The binder covers a mixed surface on its target, a RelE/ParE family toxin from a type II toxin-antitoxin system in Actinomycetota. A helix offers both charged and greasy side chains, while nearby strands and loops add a hydrophobic patch and exposed backbone.

The target sequence: MVRVKIQVLDRVTFRHPELSEEDVVIAVRSVMVDAQRESGAWMAIGLDGRGRNVELLYRVAGDVLVVYHAFTPPTKKFRRELDQLRRQR

The starting binder, an antibody Fv: VH: EVQLVQSGAEVKKPGESLKISCKGSGYSSKGVAIGWVRQMPGKGLEWMGIILLSGGYTRYSPSFQGQVTISADKSITTAYLQWSSLKASDTAMYYCARLDFFSIINEFDLWGQGTLVTVSS VL: DIVMTQTPLSSPVTLGQPASISCRSSQSNPGSFGGGQLSWLQQRPGQPPRLLIYEISNRASGVPDRFSGSGAGTDFTLKISRVEAEDVGVYYCMQRSGLIFTFGGGTKVEIK

Structure prediction before any mutation:
């Protein structure tokens, strides 16, 4: 487990004003399921500050976790890819 | 100073209502949750539920869903645990704990002193 | 539903000797980066619980380096390299998935 600082890219909350920075941070900190793509990017589903399931894409650079995508509710395509990656583990 | 201070011990009879409090100081409510934990006499810890202070969202353990109400007043950084009708089996020590989602610890790193609730005829 | 099983229930230890506490989860512990969100709490007699170890192996602030955590998957261990009188108490593992928390049954450490 890596202790990281969380950076949420401005475009994430700008594109999705229904998700605050607080919501995204809580979702990253309360991940229920995750998997890593071959590219090294992480896929995850977490619970936000309002109890919604949030799909997340992030990458880790040193001690910083950078969230570049967040969306609620998780799409069927995202859940399928995440499930497939977890079976390959 | 960062701390959680719980309301004082309670002696109650079955059927009475009760609301106990957990007041935080030295931190803001943004990105903060308060969890409630029961410890029955001589027994271990049981997670009851959690409340996110900013939005008031709650999540209960299935064992406690419908048995208690967790609420908060974020303007004074205070969470509450409430019973509408106490039972003798509610006799226990009740702890609150803070989780700060913005902290790299991301865990219950601050605990209240506990509130002893005694329910007897 | 996740069940956390701790062993032993009681660990009487000679002062200055090591202690080892096991925690087993009924399911793999989900967490960030494929890891787990598994913590250890210490409860000294008459005191509230205190966070000891978070994310399997990280010591909380003010926790002496004689405490160490390890584990992966479903099996986790808390070790005290040299038990001191102040280490008497009950130790709990705690697993987290999202906003759902589960405690182990506790292990009492006492001086024999």
């Amino acid at each position: 487990m890596v202790r990281v600082k969380i950076q949420v890219l401005d475009r994430v909350t700008f594109r999705h004003p229904e998700l605050s920075e607080e919501d995204v941070v809580i979702a990253v900190r309360s991940v229920m399921v995750d998997a890593q793509r071959e590219s090294g990017a992480w896929m995850a589903i977490g619970l936000d500050g309002r109890g919604r399931n949030v799909e997340l894409l992030y990458r880790v650079a040193g001690d910083v976790l950078v969230v570049y995508h967040a969306f609620t509710p998780p799409t069927k395509k995202f859940r399928r890819e995440l499930d497939q990656l977890r079976r390959q583990r | 100073e960062v701390q959680l201070v719980q309301s004082g011990a309670e002696v109650k009879k079955p059927g009475e209502s009760l609301k106990i409090s957990c007041k935080g100081s030295g931190y803001s409510s943004k990105g903060v949750a308060i969890g409630w934990v029961r410890q029955m006499p001589g027994k271990g810890l049981e997670w009851m539920g959690i409340i996110l202070l900013s939005g008031g969202y709650t999540r209960y353990s299935p064992s406690f869903q419908g048995q208690v109400t967790i609420s908060a007043d974020k303007s004074i950084t205070t969470a509450y645990l409430q019973w509408s009708s106490l039972k003798a089996s509610d006799t226990a020590m009740y702890y609150c704990a803070r989780l700060d989602f913005f902290s790299i610890i991301n865990e219950f790193d601050l605990w209240g002193q506990g509130t002893l609730v005694t329910v007897s005829s | 539903d996740i069940v956390m099983t701790q062993t032993p229930l009681s660990s009487p230890v000679t002062l200055g000797q090591p202690a080892s506490i096991s925690c087993r989860s009924s399911q793999s512990n989900p967490g960030s980066f494929g890891g787990g969100q598994l913590s250890w709490l210490q409860q000294r007699p008459g005191q509230p619980p205190r966070l000891l170890i978070y994310e399997i192996s990280n010591r909380a602030s003010g926790v002496p380096d004689r405490f160490s955590g390890s584990g992966a998957g479903t099996d986790f261990t808390l070790k005290i390299s040299r038990v001191e009188a102040e280490d008497v108490g009950v130790y709990y593992c705690m697993q987290r998935s999202g906003l759902i928390f589960t405690f182990g049954g506790g292990t009492k450490v006492e001086i024999k």

Binder residues carry H: for the heavy chain or L: for the light chain, and target residues have no prefix. Numbering runs sequentially along each chain, with no antibody scheme. Nothing here is measured in a lab: every structure and every outcome is a computed prediction. Each variant is built on, and compared with, the best design so far, called the incumbent.

## H:L52F and L:G35A

Q: Is predicted binding up, down or flat after H:L52F and L:G35A?

A: Flat, so the starting design remains the incumbent. H:Phe52 rests against Ile26 and Gly49 just as the leucine does, and L:35 makes no lasting contact as either residue. The larger ring finds no new partner, and H:Ser54 loses its hydrogen bond to Glu22.

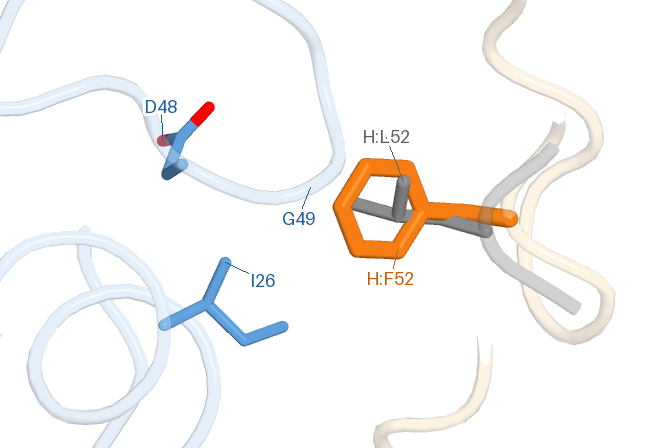
H:L52F beside Ile26, Asp48 and Gly49, with the old side chain gray, the new one orange and the target blue. Dashes in these pictures mark polar contacts in a single prediction; the text follows the consensus of the predictions, so the two can differ.

## H:N106Y and L:G98I

Q: Is pairing H:N106Y with L:G98I harmful or helpful?

A: Harmful, the prediction suggests. H:Tyr106 keeps the asparagine's contacts with Arg29, and L:Ile98 settles against Met32. However, L:Arg96, L:Glu55 and L:Asn58 lose contacts with Arg29, Met1 and Arg3, respectively. The added bulk may unseat the light chain.

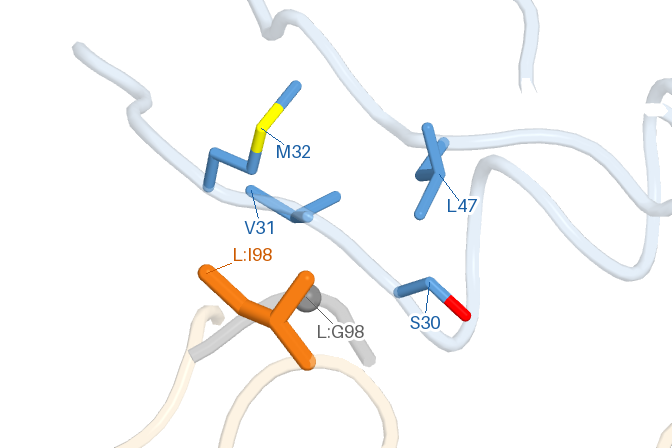
L:G98I near Ser30, Val31, Met32 and Leu47.

## H:F101E and L:F33I

Q: Should H:F101E and L:F33I go into affinity maturation?

A: No; together they are predicted to undermine binding severely. H:Glu101 preserves the contacts with Ile26 and Arg29 and adds a hydrogen bond to Ser30. L:Phe33 lies among Met1, Val2, Trp42, Tyr58 and Val60, whereas isoleucine reaches only Leu65. Either the lost packing or a charge beside greasy Ile26 could be responsible.

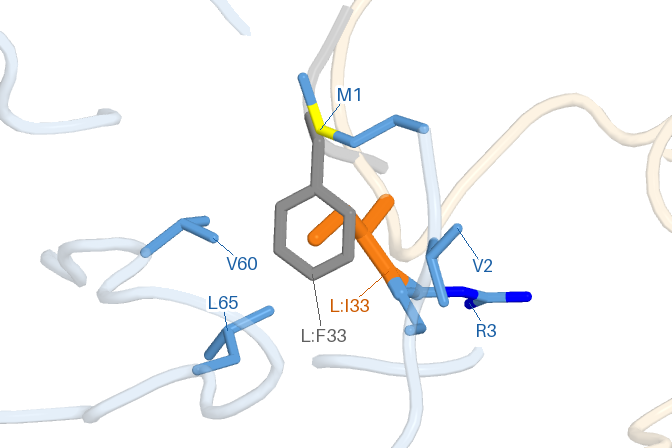
L:F33I with Met1, Val2, Val60 and Leu65, the old binder overlaid on the new pose.

## H:F101Y and H:F102W

Q: Is the variant with H:F101Y and H:F102W predicted to strengthen or weaken binding?

A: Predicted to weaken it. H:Tyr101 gains a hydrogen bond to Glu22 but stops packing against Arg29, while H:Trp102 still covers Glu22 and Val25. H:Lys30 and H:Gly31 both let go of Glu22, so the larger rings may be displacing their neighbors on the helix.

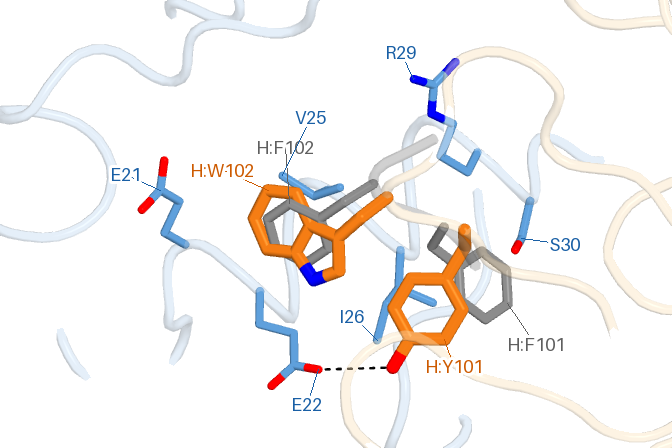
H:F101Y and H:F102W along Glu22, Val25, Ile26 and Arg29.

## H:S103Q and H:N106D

Q: Which label fits H:S103Q with H:N106D: beneficial, detrimental or neutral?

A: Detrimental, as modelled. H:103 bonds to Arg29 through its backbone either way. H:Asp106 trades the asparagine's hydrogen bond to the Arg29 backbone for a salt bridge with that residue. One reading is that the bridge fails to repay the cost of stripping water from the new charge.

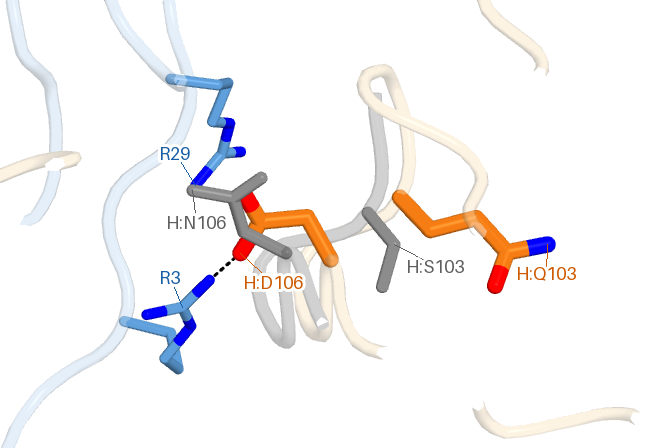
H:N106D and H:S103Q beside Arg3 and Arg29.

## H:I104Y and H:N106E

Q: Up, down or flat: where does computed binding go after H:I104Y and H:N106E?

A: Far down. H:Ile104 leans on Arg3, but tyrosine finds no stable partner. H:Glu106 replaces the hydrogen bond to the Arg29 backbone with a salt bridge. The binder also shifts, and L:Phe33 loses Trp42, suggesting that the longer side chains fit the original pose poorly.

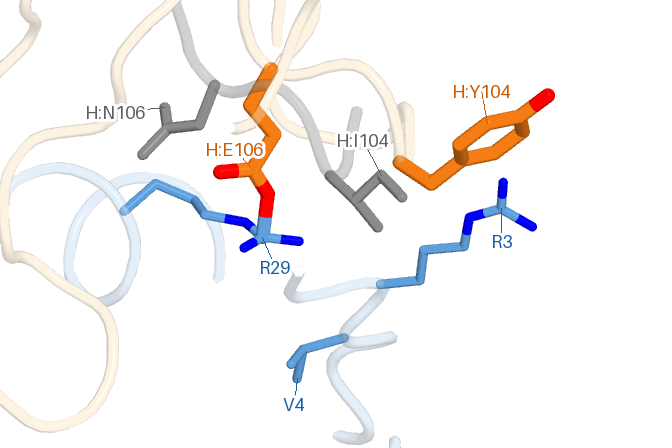
H:N106E and H:I104Y near Arg3, Val4 and Arg29.

## H:Y57F and L:S32G

Q: Do H:Y57F and L:S32G harm or help?

A: Neither, by the prediction, and the incumbent stays. H:Phe57 lies against Arg50 and Gly51 as tyrosine does, so the hydroxyl looks dispensable. L:Ser32 only grazes Met1 and Asp34, while glycine makes a backbone hydrogen bond to Asp34. Elsewhere, some light-chain packing against Met1 and Arg3 disappears.

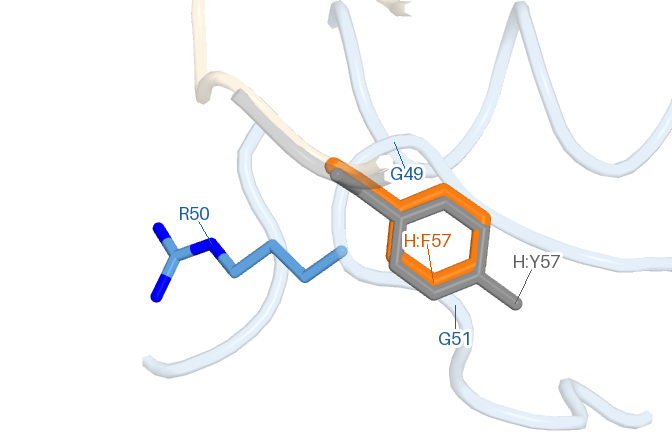
H:Y57F next to Gly49, Arg50 and Gly51.

## L:F33L and L:R96F

Q: Do L:F33L and L:R96F belong in an affinity-maturation round?

A: Optional; predicted binding seems unaffected, and they are not carried forward. L:Leu33 gives up the phenylalanine's hydrophobic cluster and merely brushes Val4, Val28 and Leu65. L:Phe96 rests on Ser30 instead of bonding to the Arg29 backbone. New hydrogen bonds, from L:Ser32 to Asp34 and from L:Ser97 to Val31, may offset those losses.

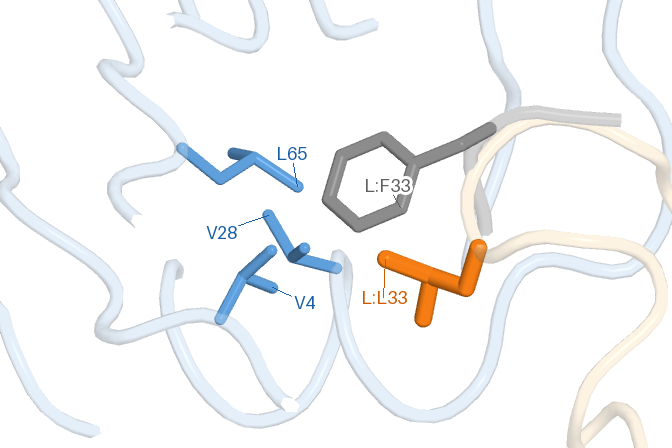
L:F33L with Val4, Val28 and Leu65, the old binder overlaid on the new pose.

## L:G31N and L:S97F

Q: Are L:G31N and L:S97F expected to strengthen or weaken binding?

A: Expected to strengthen it, and this variant becomes the incumbent. L:Gly31 hardly reaches Asp34. Asparagine hydrogen-bonds to the backbone of Met32 and Asp34, bonds to Arg86, and nestles against Val33 and Asp34. Its amide can both donate and accept hydrogen bonds, which suits an exposed strand. L:97 only skims Met32 before and after, so the contacts point toward L:Asn31, although neither swap is tested alone.

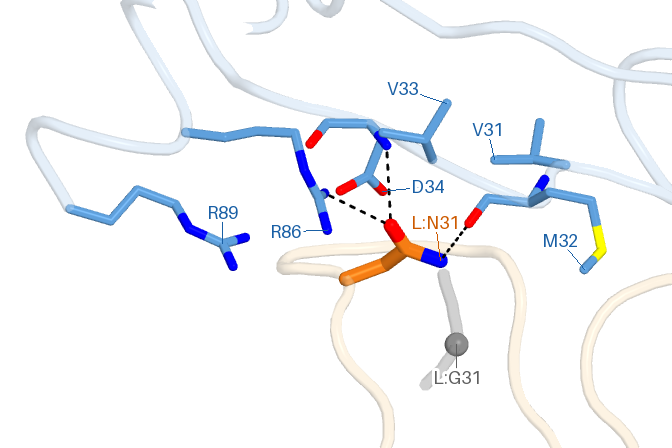
L:G31N with Met32, Val33, Asp34 and Arg86, the old binder overlaid on the new pose.

## H:I104D and L:F33N

Q: Beneficial, detrimental or neutral: which describes H:I104D with L:F33N?

A: Strongly detrimental in the prediction. H:Asp104 stays against Arg3 and adds a salt bridge. L:Asn33 bonds to the Val28 backbone but abandons the phenylalanine's contacts with Met1, Asp34, Trp42, Tyr58, Val60 and Leu65. A small polar group probably suits this largely greasy patch poorly, though the aspartate may share the blame.

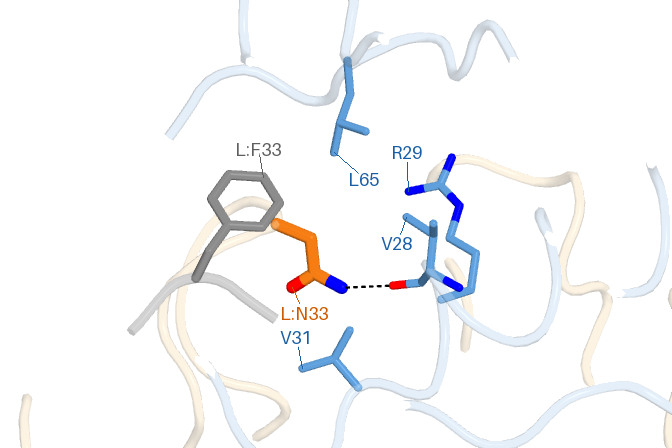
L:F33N with Val28, Arg29, Val31 and Leu65, the old binder overlaid on the new pose.

## H:Y57D and H:R59I

Q: After H:Y57D and H:R59I, is modelled binding up, down or flat?

A: Sharply down. In the incumbent, H:Tyr57 covers Arg50 and Gly51 and pairs its backbone with that of Gly49. Aspartate retains only Arg50, and H:59 stays at the fringe near Leu47. H:Gly55 and H:Gly56 also lose their backbone bonds to Gly49, so the ring may help hold the two loops together.

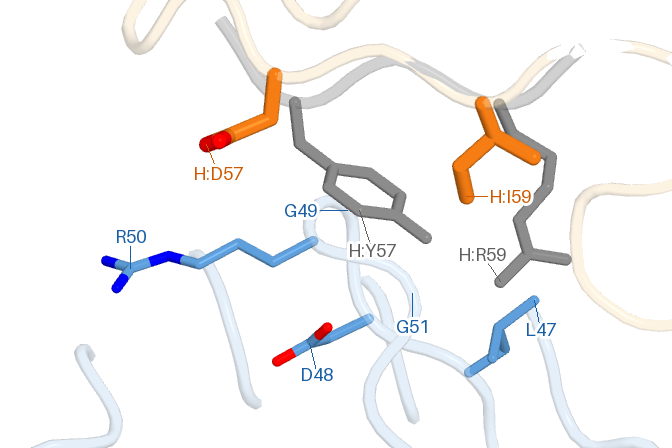
H:Y57D and H:R59I along Leu47 to Gly51, the old binder overlaid on the new pose.

## L:S32G and L:F33L

Q: Is combining L:S32G with L:F33L harmful or helpful?

A: Apparently neither, as computed, so the incumbent holds. L:Gly32 keeps the backbone bond to Asp34 but sheds the serine's contacts with Trp42 and Arg89. L:Leu33 still touches Trp42 and Tyr58 and gains a backbone bond to Met1, while losing Val60 and Leu65. Leucine seems to be an adequate hydrophobic stand-in.

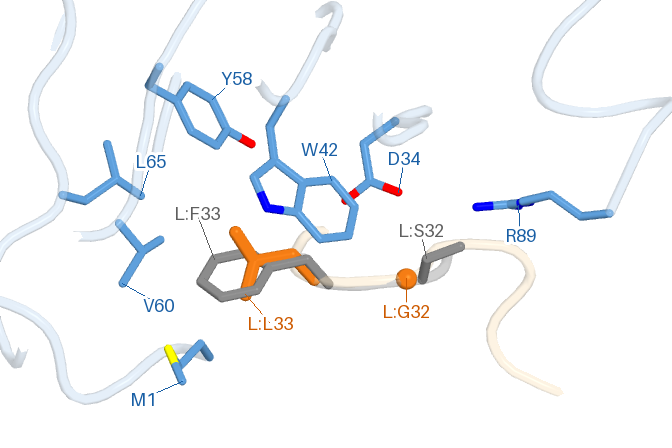
L:F33L and L:S32G among Met1, Asp34, Trp42, Tyr58 and Arg89.

## L:G34N and L:G98R

Q: Should affinity maturation take up L:G34N and L:G98R?

A: No; they seem to undermine predicted binding. L:Asn34 exchanges the glycine's backbone bond to Asp34 for contacts with Met1 and Val28. L:Arg98 presses on Met32, which glycine scarcely meets. Across the interface, H:Gly55 and H:Gly56 lose their bonds to Gly49, hinting that the new side chains alter how the binder sits.

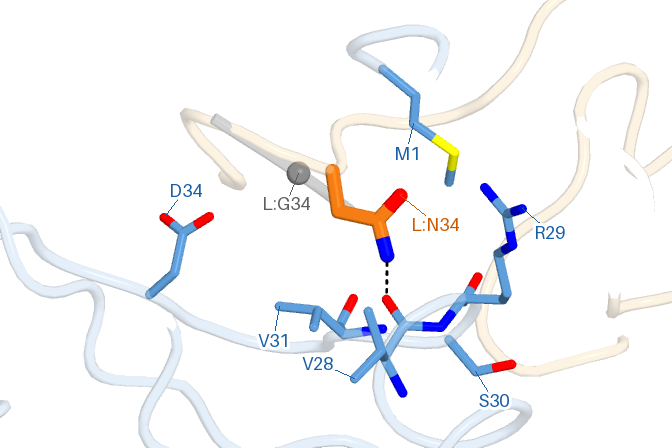
L:G34N near Met1, Val28 and Asp34.

## H:Y57S and H:R59F

Q: Is the variant carrying H:Y57S and H:R59F predicted to strengthen or weaken binding?

A: Predicted to weaken it greatly. H:Ser57 hydrogen-bonds to the Gly49 backbone but no longer covers Arg50 and Gly51. H:Phe59 reaches Gly51, where the arginine only brushes Leu47, yet H:Gly55 and H:Gly56 again lose Gly49. A ring at H:59 apparently cannot replace one at H:57.

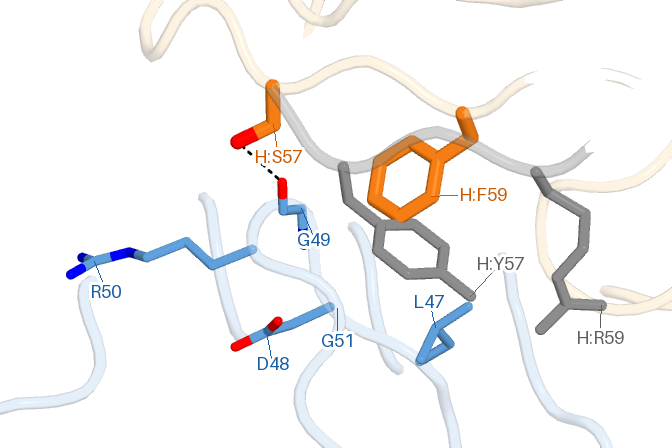
H:Y57S and H:R59F beside Leu47, Gly49, Arg50 and Gly51.

## H:L52I and L:S32G

Q: Choose one label for H:L52I with L:S32G: beneficial, detrimental or neutral?

A: Beneficial, the prediction says, and both swaps join the incumbent. H:Leu52 by now touches only Gly49, while isoleucine reaches Ile26 too, and H:Ser54 regains its bond to Glu22. L:Gly32 again keeps Asp34 while giving up Trp42 and Arg89. Its earlier pairings come out flat, which suggests that isoleucine's branching matters, but the gain could need both swaps.

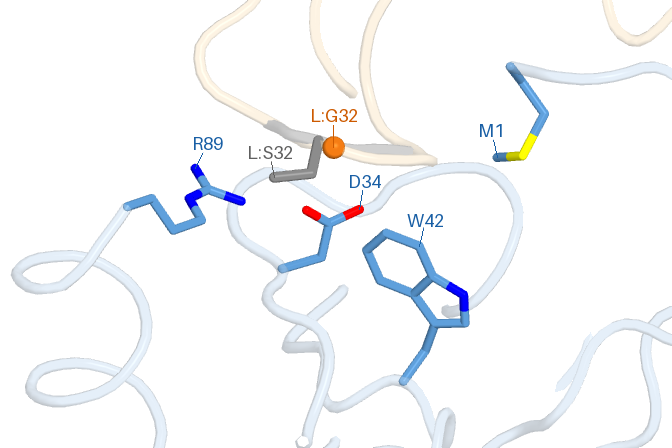
L:S32G with Met1, Asp34, Trp42 and Arg89.

## H:I104D and L:N31Q

Q: Does expected binding go up, go down or stay flat with H:I104D and L:N31Q?

A: Down. H:Asp104 forms a salt bridge with Arg3 but loses the isoleucine's contact with Val4. L:Gln31 touches Trp42 and bonds to Asp34 through its own backbone, giving up the asparagine's links to Met32, Val33 and Arg86. One extra methylene may carry the amide past its partners.

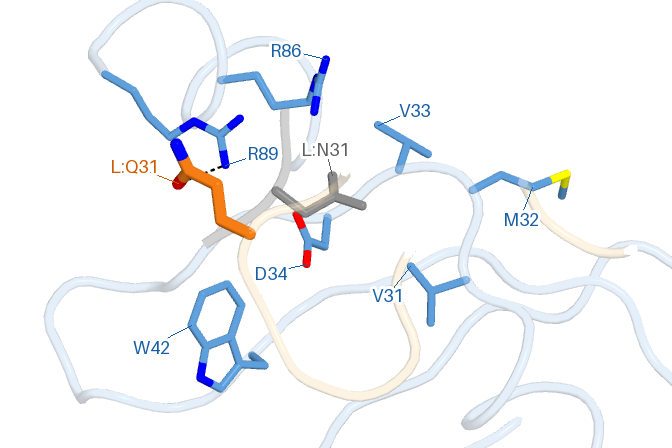
L:N31Q near Met32, Val33, Asp34, Trp42 and Arg86.

## L:G35Y and L:G98K

Q: Are L:G35Y and L:G98K harmful or helpful?

A: Very harmful, as predicted. L:Tyr35, like the glycine, makes only glancing contact, while L:Lys98 now lies against Met32. Backbone bonds vanish from H:Gly56 and H:Tyr57 to Gly49, and from L:Pro30 to Arg89. The local contacts do not explain so large a drop, though replacing glycines may reshape the loops.

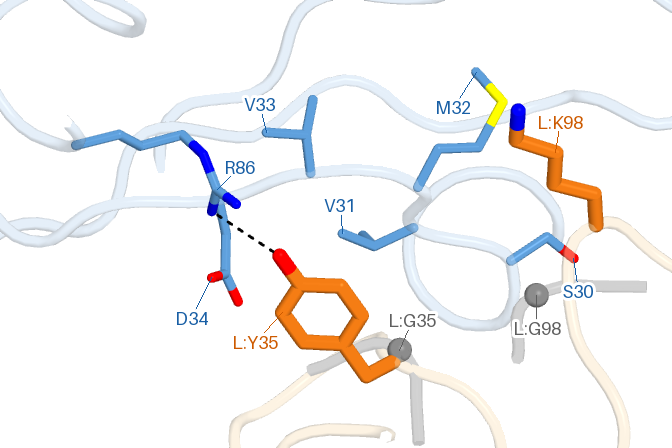
L:G35Y and L:G98K beside Ser30, Val31, Met32 and Asp34.

## The resulting design

The best design overall carries H:L52I, L:G31N, L:S32G and L:S97F. It is predicted to bind far better than the starting design, and its interface is modelled with confidence.

Its sequence: VH: EVQLVQSGAEVKKPGESLKISCKGSGYSSKGVAIGWVRQMPGKGLEWMGIIILSGGYTRYSPSFQGQVTISADKSITTAYLQWSSLKASDTAMYYCARLDFFSIINEFDLWGQGTLVTVSS VL: DIVMTQTPLSSPVTLGQPASISCRSSQSNPNGFGGGQLSWLQQRPGQPPRLLIYEISNRASGVPDRFSGSGAGTDFTLKISRVEAEDVGVYYCMQRFGLIFTFGGGTKVEIK

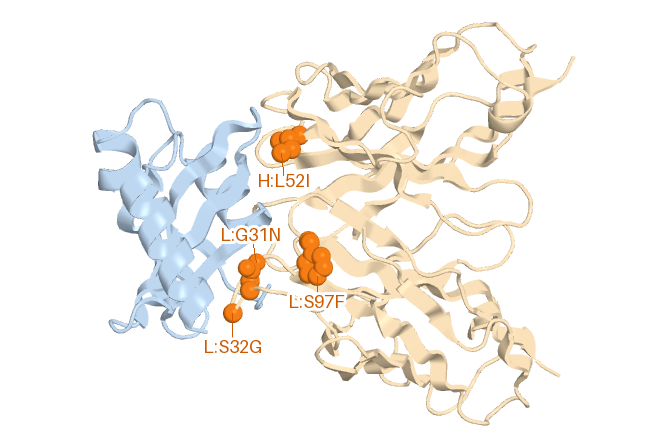
The whole final complex, with the target pale blue, the binder pale orange and the side chains that differ from the start as orange spheres.

## What this target wants

Because every swap is tested with a partner, preferences at single positions are inferences. Along the Met32 to Asp34 strand, the predictions favor a short amide at L:31, with backbone hydrogen bonds from L:Gly32, L:Phe33 and L:Gly34. For the patch around Trp42 and Tyr58, they favor phenylalanine at L:33 and tolerate leucine, whereas the variants with isoleucine or asparagine fare much worse.

On the heavy chain, the predictions favor an aromatic ring at H:57 over the Gly49 to Gly51 turn, and isoleucine at H:52 between Ile26 and Gly49. Phenylalanines at H:101 and H:102 cover the helix, H:Ile104 rests against Arg3 and Val4, and neutral H:Asn106 sits beside Arg29.

The predictions argue against chasing the target's arginines with acids at H:104 or H:106: the salt bridges form, yet every such variant loses ground. They also disfavor enlarging both rings on the helix, and every variant that replaces L:Gly98 with a bulky residue does worse despite new contact with Met32. Overall, they favor well-fitted hydrophobic side chains and hydrogen bonds to exposed backbone over added charge or bulk.